User: What is the target, and where does the nanobody sit on it?

Expert: It is a RelE/ParE family toxin from a Xanthobacter type II toxin-antitoxin system. The site spans a helix, a strand surface with neighbouring loops, and the arginine-rich tail. All structures and binding changes here are computational predictions, not measurements.

User: The target sequence is MRIVFRARALRHLREIEHYIGQDNPKAAAKVIVRLETAINILADHPFSAPAGTVAGTRQLTLPGSPYLVVYRVVGEEITILAVLHASRRIRS

The starting nanobody is QVQLQESGGGLVQAGGSLRLSCAASGRTSSIIMTGWYRQAPGKERELVATITSNGPTYYADSVRGRFTIARDNAKNTVYLQMNSLNPEDTAVYYCNALVLDEETEDPYEYWGQGTQVTVSS

Folding the sequences together gives this model.
């Protein structure tokens, strides 16, 4: 299946990379790779994450981390709505 | 809109326990994650624990094994059970709800006003 990022979700990824990378560029790169890897698995397993409370959305969590990926599946397309970090406020 | 009301803070001796409550009202079905944060004097606000609307939890290393976050969906309330408290846990504890707007799908945060936890030696 095809993965499409909403502009907000791309901004969230850049903000995560920038925030961590100010102090530890190597750690920032690892987090982004981990997030992208988890998101790319959805192309083969679009319904593997449980449904969220907001209708039509699903929530992918990364084990042992404070990250949450919110997405939906419509037809042959997966839309990444947001990438959120519990330790830092993500501006909408 | 979501409103959050914290309760359960207070003064406790080191080694003791407290349970904090965060009662949510308003459009609570839009909440995707609830968390507890704390801020000690002169420090930045830090994450303590989170629980997602579908169950997964996360804990900061400093509290793992001592604190437990849990949700009561019937009461729209999230609890933080704090055991084995030490003076370093002294802070104002804040509840936060992360909400996804059902129409725009924009994420928003709502905060409670905080509850003081003081751990004496």

Numbering runs sequentially along each chain, not by an antibody scheme. Each round alters the template, the best nanobody so far. What does L100F/E109D do in CDR3?

Expert: L100 rests against target V54, and E109 against target R89. Predicted binding is improved, so this becomes the template. F100 reaches target V70 and L81, while D109 forms a salt bridge with R89. Fuller hydrophobic contact, charge pairing or both could be responsible.

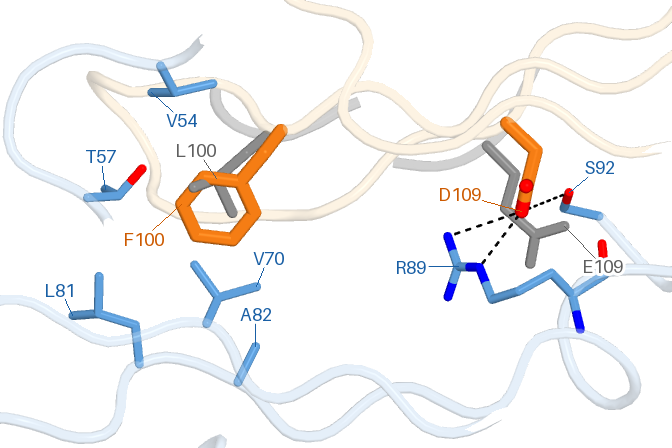
L100F/E109D near target V54, V70, L81 and R89, with old side chains gray, new ones orange and target residues blue. Throughout, dashed lines are the polar contacts of just the one model drawn; the discussion ignores those that don't recur across predictions.

User: What about S29T/Y58E/F100M/D106Y?

Expert: S29's backbone hydrogen-bonds to target T53, Y58 covers target G64 to P66, F100 touches target V70 and L81, and D106 pairs with target R8. The variant is expected to be a much weaker binder. Its pose is uncertain, but removing aromatic rings and a salt bridge could be costly.

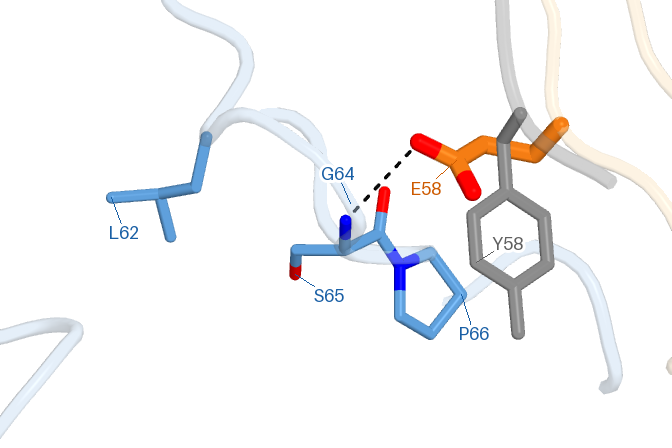
Y58E beside target G64, S65 and P66.

User: And T52F/D106Q?

Expert: T52 grazes target T61 and L68; D106 pairs with target R8. Predicted binding is reduced, with no reliable pose. Phenylalanine may be too bulky, and glutamine cannot form a salt bridge.

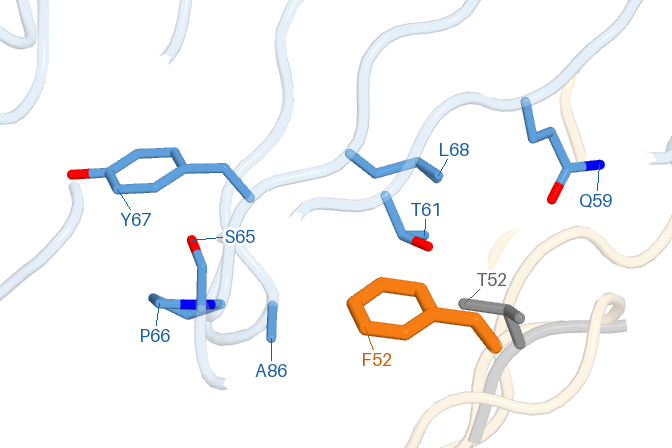
T52F near target T61 and L68.

User: Next is M33Y/Y58S/F100Y/P107S.

Expert: M33 touches target A86 and P107 target L84, while Y58 and F100 sit as before. The modelled interaction gets weaker. The placement is doubtful, though making these contacts more polar may be the problem.

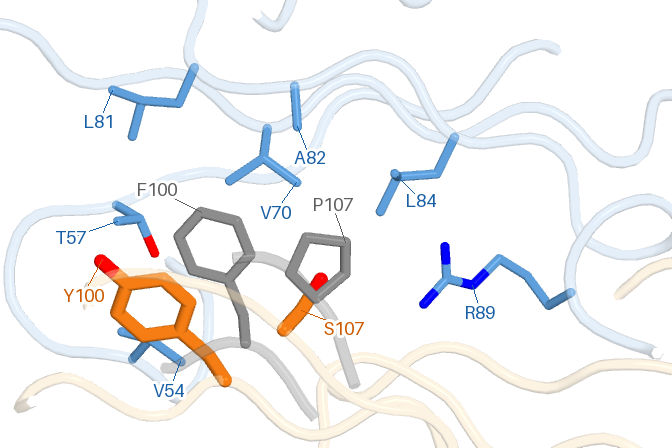
F100Y/P107S laid onto the template's pose, near target V70, L81 and L84.

User: How does S53Q/N54Q/T104D/D109N fare?

Expert: In CDR2, S53 and N54 hydrogen-bond around target P50 and Q59. T104 skims target R8, and D109 pairs with target R89. The set is predicted to strengthen binding and is carried forward. The glutamines keep similar contacts, D104 gains a backbone hydrogen bond to R8, and N109 lets go. The pose shifts, bringing binder I32 against target L84 and binder M33 against target H85, so the gain may reflect overall fit.

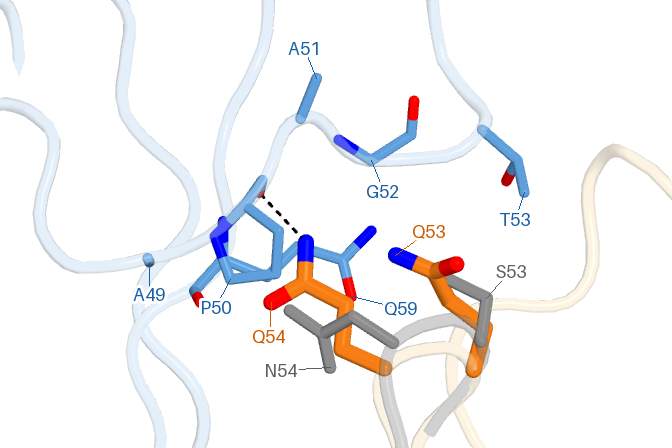
S53Q/N54Q beside target P50, T53 and Q59.

User: What happens with I32L/Y58D?

Expert: I32 lies against target Q59, L68 and L84. Y58 covers its loop and now hydrogen-bonds to target R88. The pair is expected to reduce affinity sharply. No dependable pose emerges; aspartate probably cannot replace the ring's broad surface, though leucine's different branching may also matter.

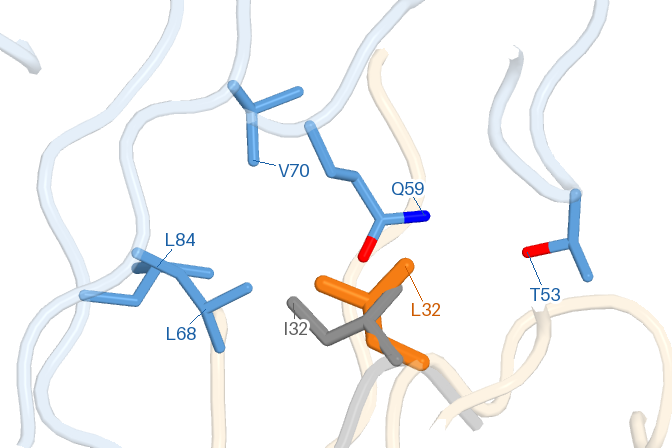
I32L among target Q59, L68 and L84.

User: And Q54E/E105D?

Expert: Q54 hydrogen-bonds to the backbone of target P50, and E105 pairs with target R11. Predicted binding is greatly reduced, and the pose is unresolved. Glutamate lacks glutamine's hydrogen-bond donor, while aspartate has a shorter reach, so either could hurt.

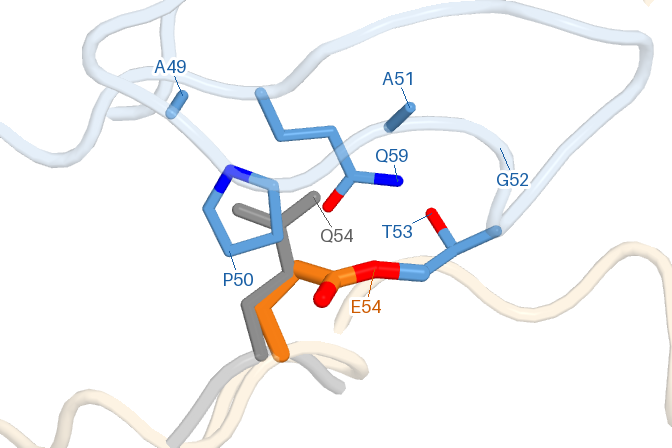
Q54E near target P50 and Q59.

User: What does E102G do alone?

Expert: E102 has a salt bridge with target R72 and a backbone hydrogen bond to target R8. The modelled interaction gets stronger, making this the template. G102 itself makes little contact, but binder E103 and E105 gain backbone hydrogen bonds to R8 as the link to target R11 from E105 disappears. Glycine's flexibility may let CDR3 settle better.

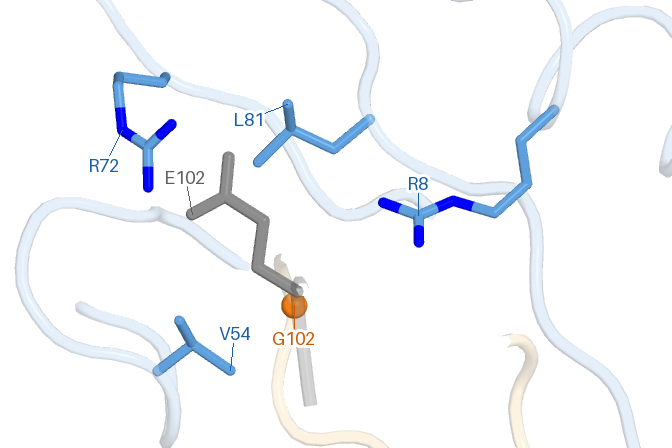
E102G near target R8, V54 and R72.

User: Next is I31L/M33G/D104H/P107D.

Expert: I31 and D104 only brush the target. M33 contacts target H85 and A86, and P107 target H12 and L84. This is predicted to weaken binding substantially. L31 stays peripheral and H104 gains a backbone hydrogen bond to target R8, but G33 and D107 lose steady contact. Framework R45 and L47 also lose backbone bonds to target I90 and R88, suggesting that the tail loosens.

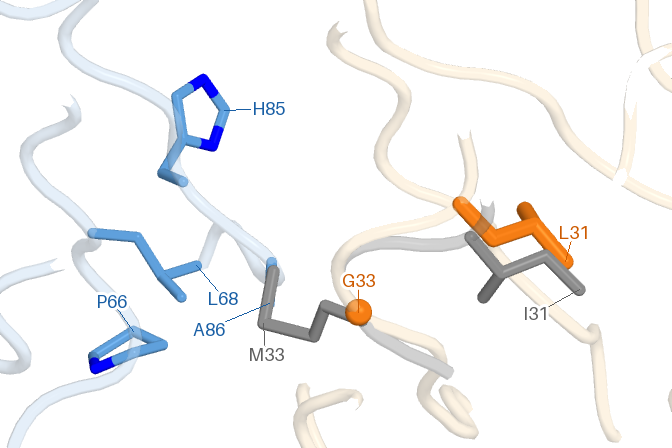
I31L/M33G, with target L68, H85 and A86.

User: What about M33F?

Expert: M33 nestles against target H85 and A86. A far weaker binder is expected. F33 keeps those neighbours, but binder L47 loses target P66 and binder D106 loses target H12. The rigid ring may disturb a fit that flexible methionine allows.

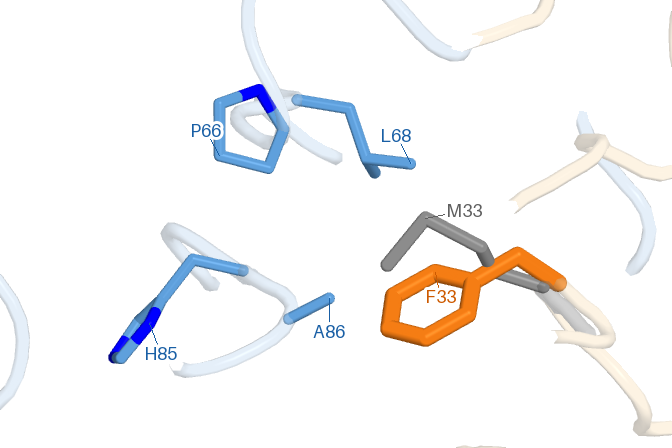
M33F beside target H85 and A86.

User: And P56D?

Expert: P56 leans on target T61. Predicted binding is essentially unchanged, so proline stays. D56 keeps that contact and adds a hydrogen bond, whose benefit may be offset by partly desolvating a charge.

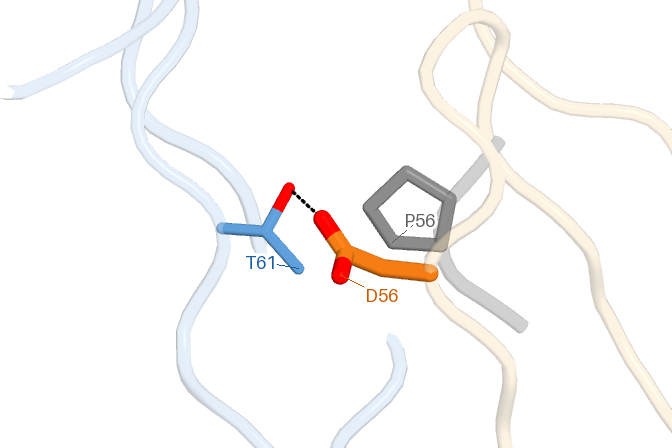
P56D beside target T61.

User: How does I32N/T52A/G102D/D106S turn out?

Expert: I32 touches target T53, Q59, L68 and L84, while T52 and G102 make faint contact. D106 engages target R11 and H12. The modelled interaction gets much weaker. Without a trustworthy pose, lost charge pairing and reduced loop flexibility are only possible explanations.

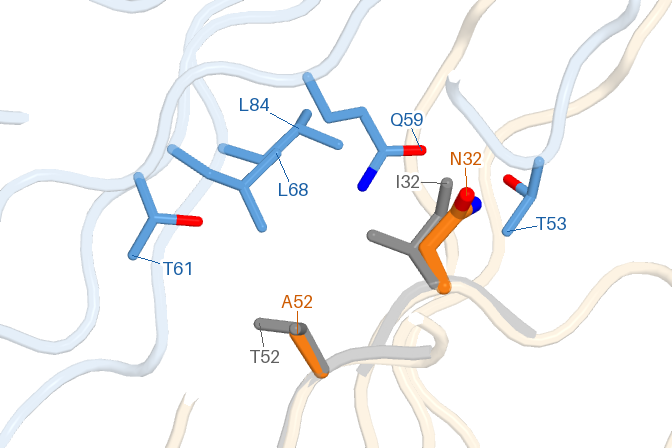
I32N/T52A laid onto the template's pose, near target Q59, T61 and L68.

User: What of I32T/E105K?

Expert: I32 has those same neighbours, and E105's backbone hydrogen-bonds to target R8. The pair is expected to enhance affinity and becomes the template. T32 hydrogen-bonds to target Q59, K105 hardly engages, and binder F100 and D104 gain backbone bonds to target T53 and R8, respectively. Threonine keeps isoleucine's branching while adding a hydroxyl, which may help, but neither substitution is isolated.

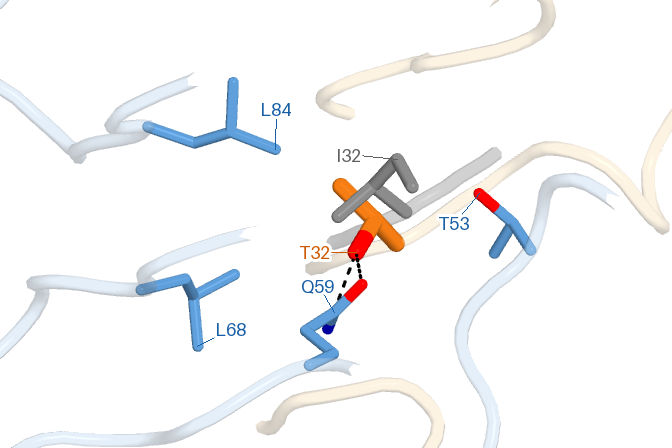
I32T near target T53, Q59 and L68.

User: Next is Q54P/D101W.

Expert: Q54 touches target P50 and hydrogen-bonds to target Q59 and the A51 backbone. D101 skims target V54. Predicted binding is markedly reduced. P54 keeps only the P50 contact, W101 adds little, and binder T32 loses its bond to Q59. Proline's inability to donate hydrogen bonds plausibly contributes.

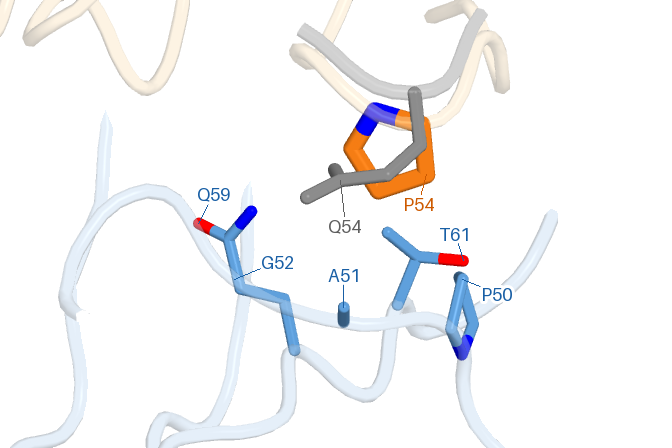
Q54P beside target P50, A51 and Q59.

User: And T32N/D104T?

Expert: T32 hydrogen-bonds to target Q59, and D104's backbone to target R8. This is expected to be a considerably weaker binder, and its pose is unclear. Asparagine may fit poorly where the beta-branched isoleucine and threonine are accepted, though the lost charge could also count.

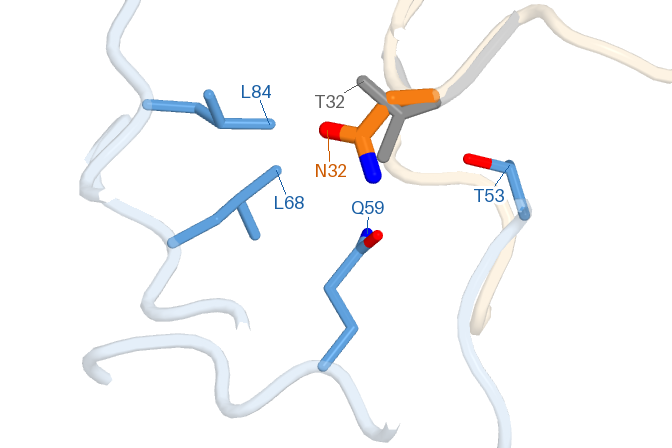
T32N laid onto the template's pose, near target Q59 and L68.

User: What does E103D/D106Y do?

Expert: E103 forms salt bridges with target R6 and R72 and touches L81. D106 pairs with target R8 and R11 and hydrogen-bonds to H12. The pair is predicted to weaken binding severely. No convincing pose results, but shortening one acid and removing the other probably disrupts the arginine pairing.

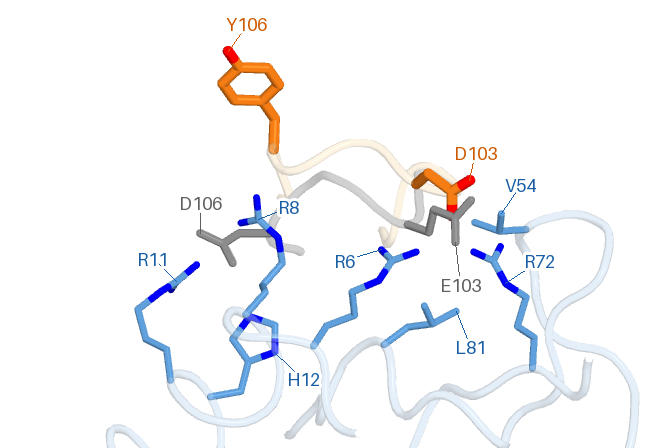
E103D/D106Y laid onto the template's pose, near target R6, R8, R11 and R72.

User: What about K105D?

Expert: K105 only grazes target R8. The modelled interaction gets far weaker. D105 gains a backbone bond to target H12, but binder T32, E44 and Y58 lose their links to target Q59, R91 and R88, respectively. Local contacts do not explain this, and charge alone seems insufficient, since earlier templates carry glutamate here.

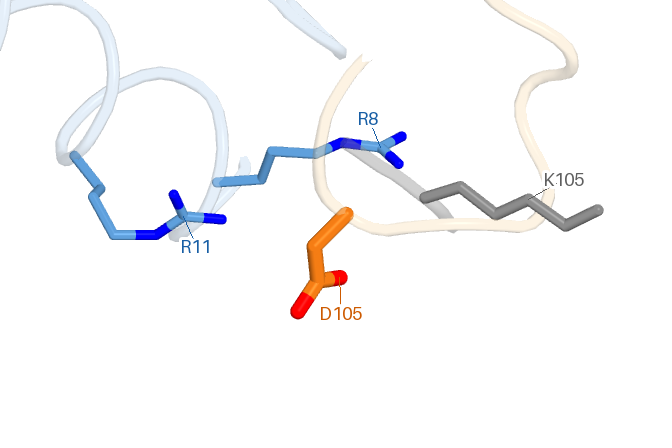
K105D near target R8 and R11.

User: And P107S?

Expert: P107 sits against target L84. The substitution is expected to reduce affinity greatly. S107 scarcely reaches L84, and binder D106 loses its salt bridge with target R8 as nearby backbone bonds rearrange. Proline probably supplies both nonpolar contact and loop rigidity.

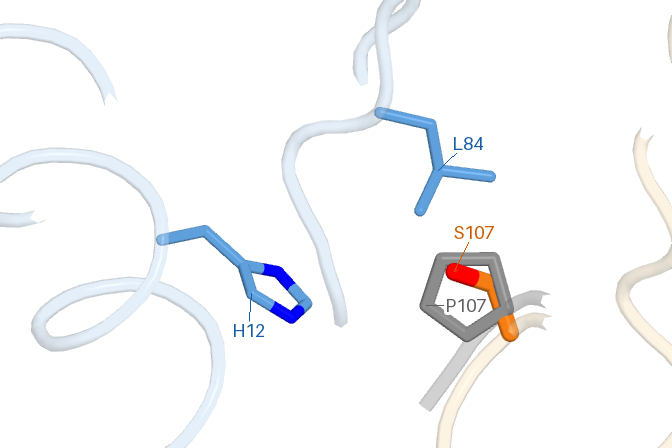
P107S near target H12 and L84.

User: Which design is best overall?

Expert: The template from round 13, carrying I32T/S53Q/N54Q/L100F/E102G/T104D/E105K/E109N. It is predicted to bind far more strongly than the start, with a confidently modelled interface.

Its sequence is QVQLQESGGGLVQAGGSLRLSCAASGRTSSITMTGWYRQAPGKERELVATITQQGPTYYADSVRGRFTIARDNAKNTVYLQMNSLNPEDTAVYYCNALVFDGEDKDPYNYWGQGTQVTVSS

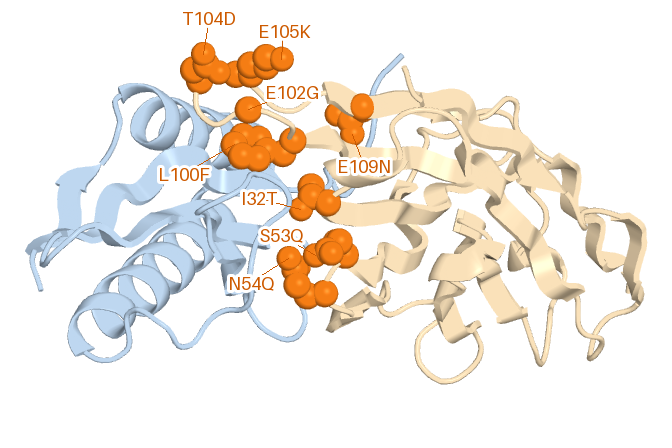
The final complex, with the target pale blue, the binder pale orange and side chains differing from the start as orange spheres.

User: What does this target want from a binder?

Expert: The predictions favor nonpolar contact on the strands and tail, with precisely placed polar groups around it. Binder F100 covers target V54, V70, A82 and L84, P107 also meets L84, and flexible M33 fits against target L68, H85 and A86. Binder Y58 covers target G64 to P66, while framework Y37, E44, R45 and L47 hold the tail.

They also favor acids at binder 103 and 106 for the target's arginines, glycine at 102, and hydrogen-bonding threonine at 32 and glutamine at 54 near target Q59. Position 56 accepts proline or aspartate.

The clearest things to avoid are M33F, K105D and P107S, each predicted to be very damaging alone. Replacing Y58 or D106 also fares poorly, though only in combinations. Extra negative charge is not automatically favored, even on this arginine-rich surface.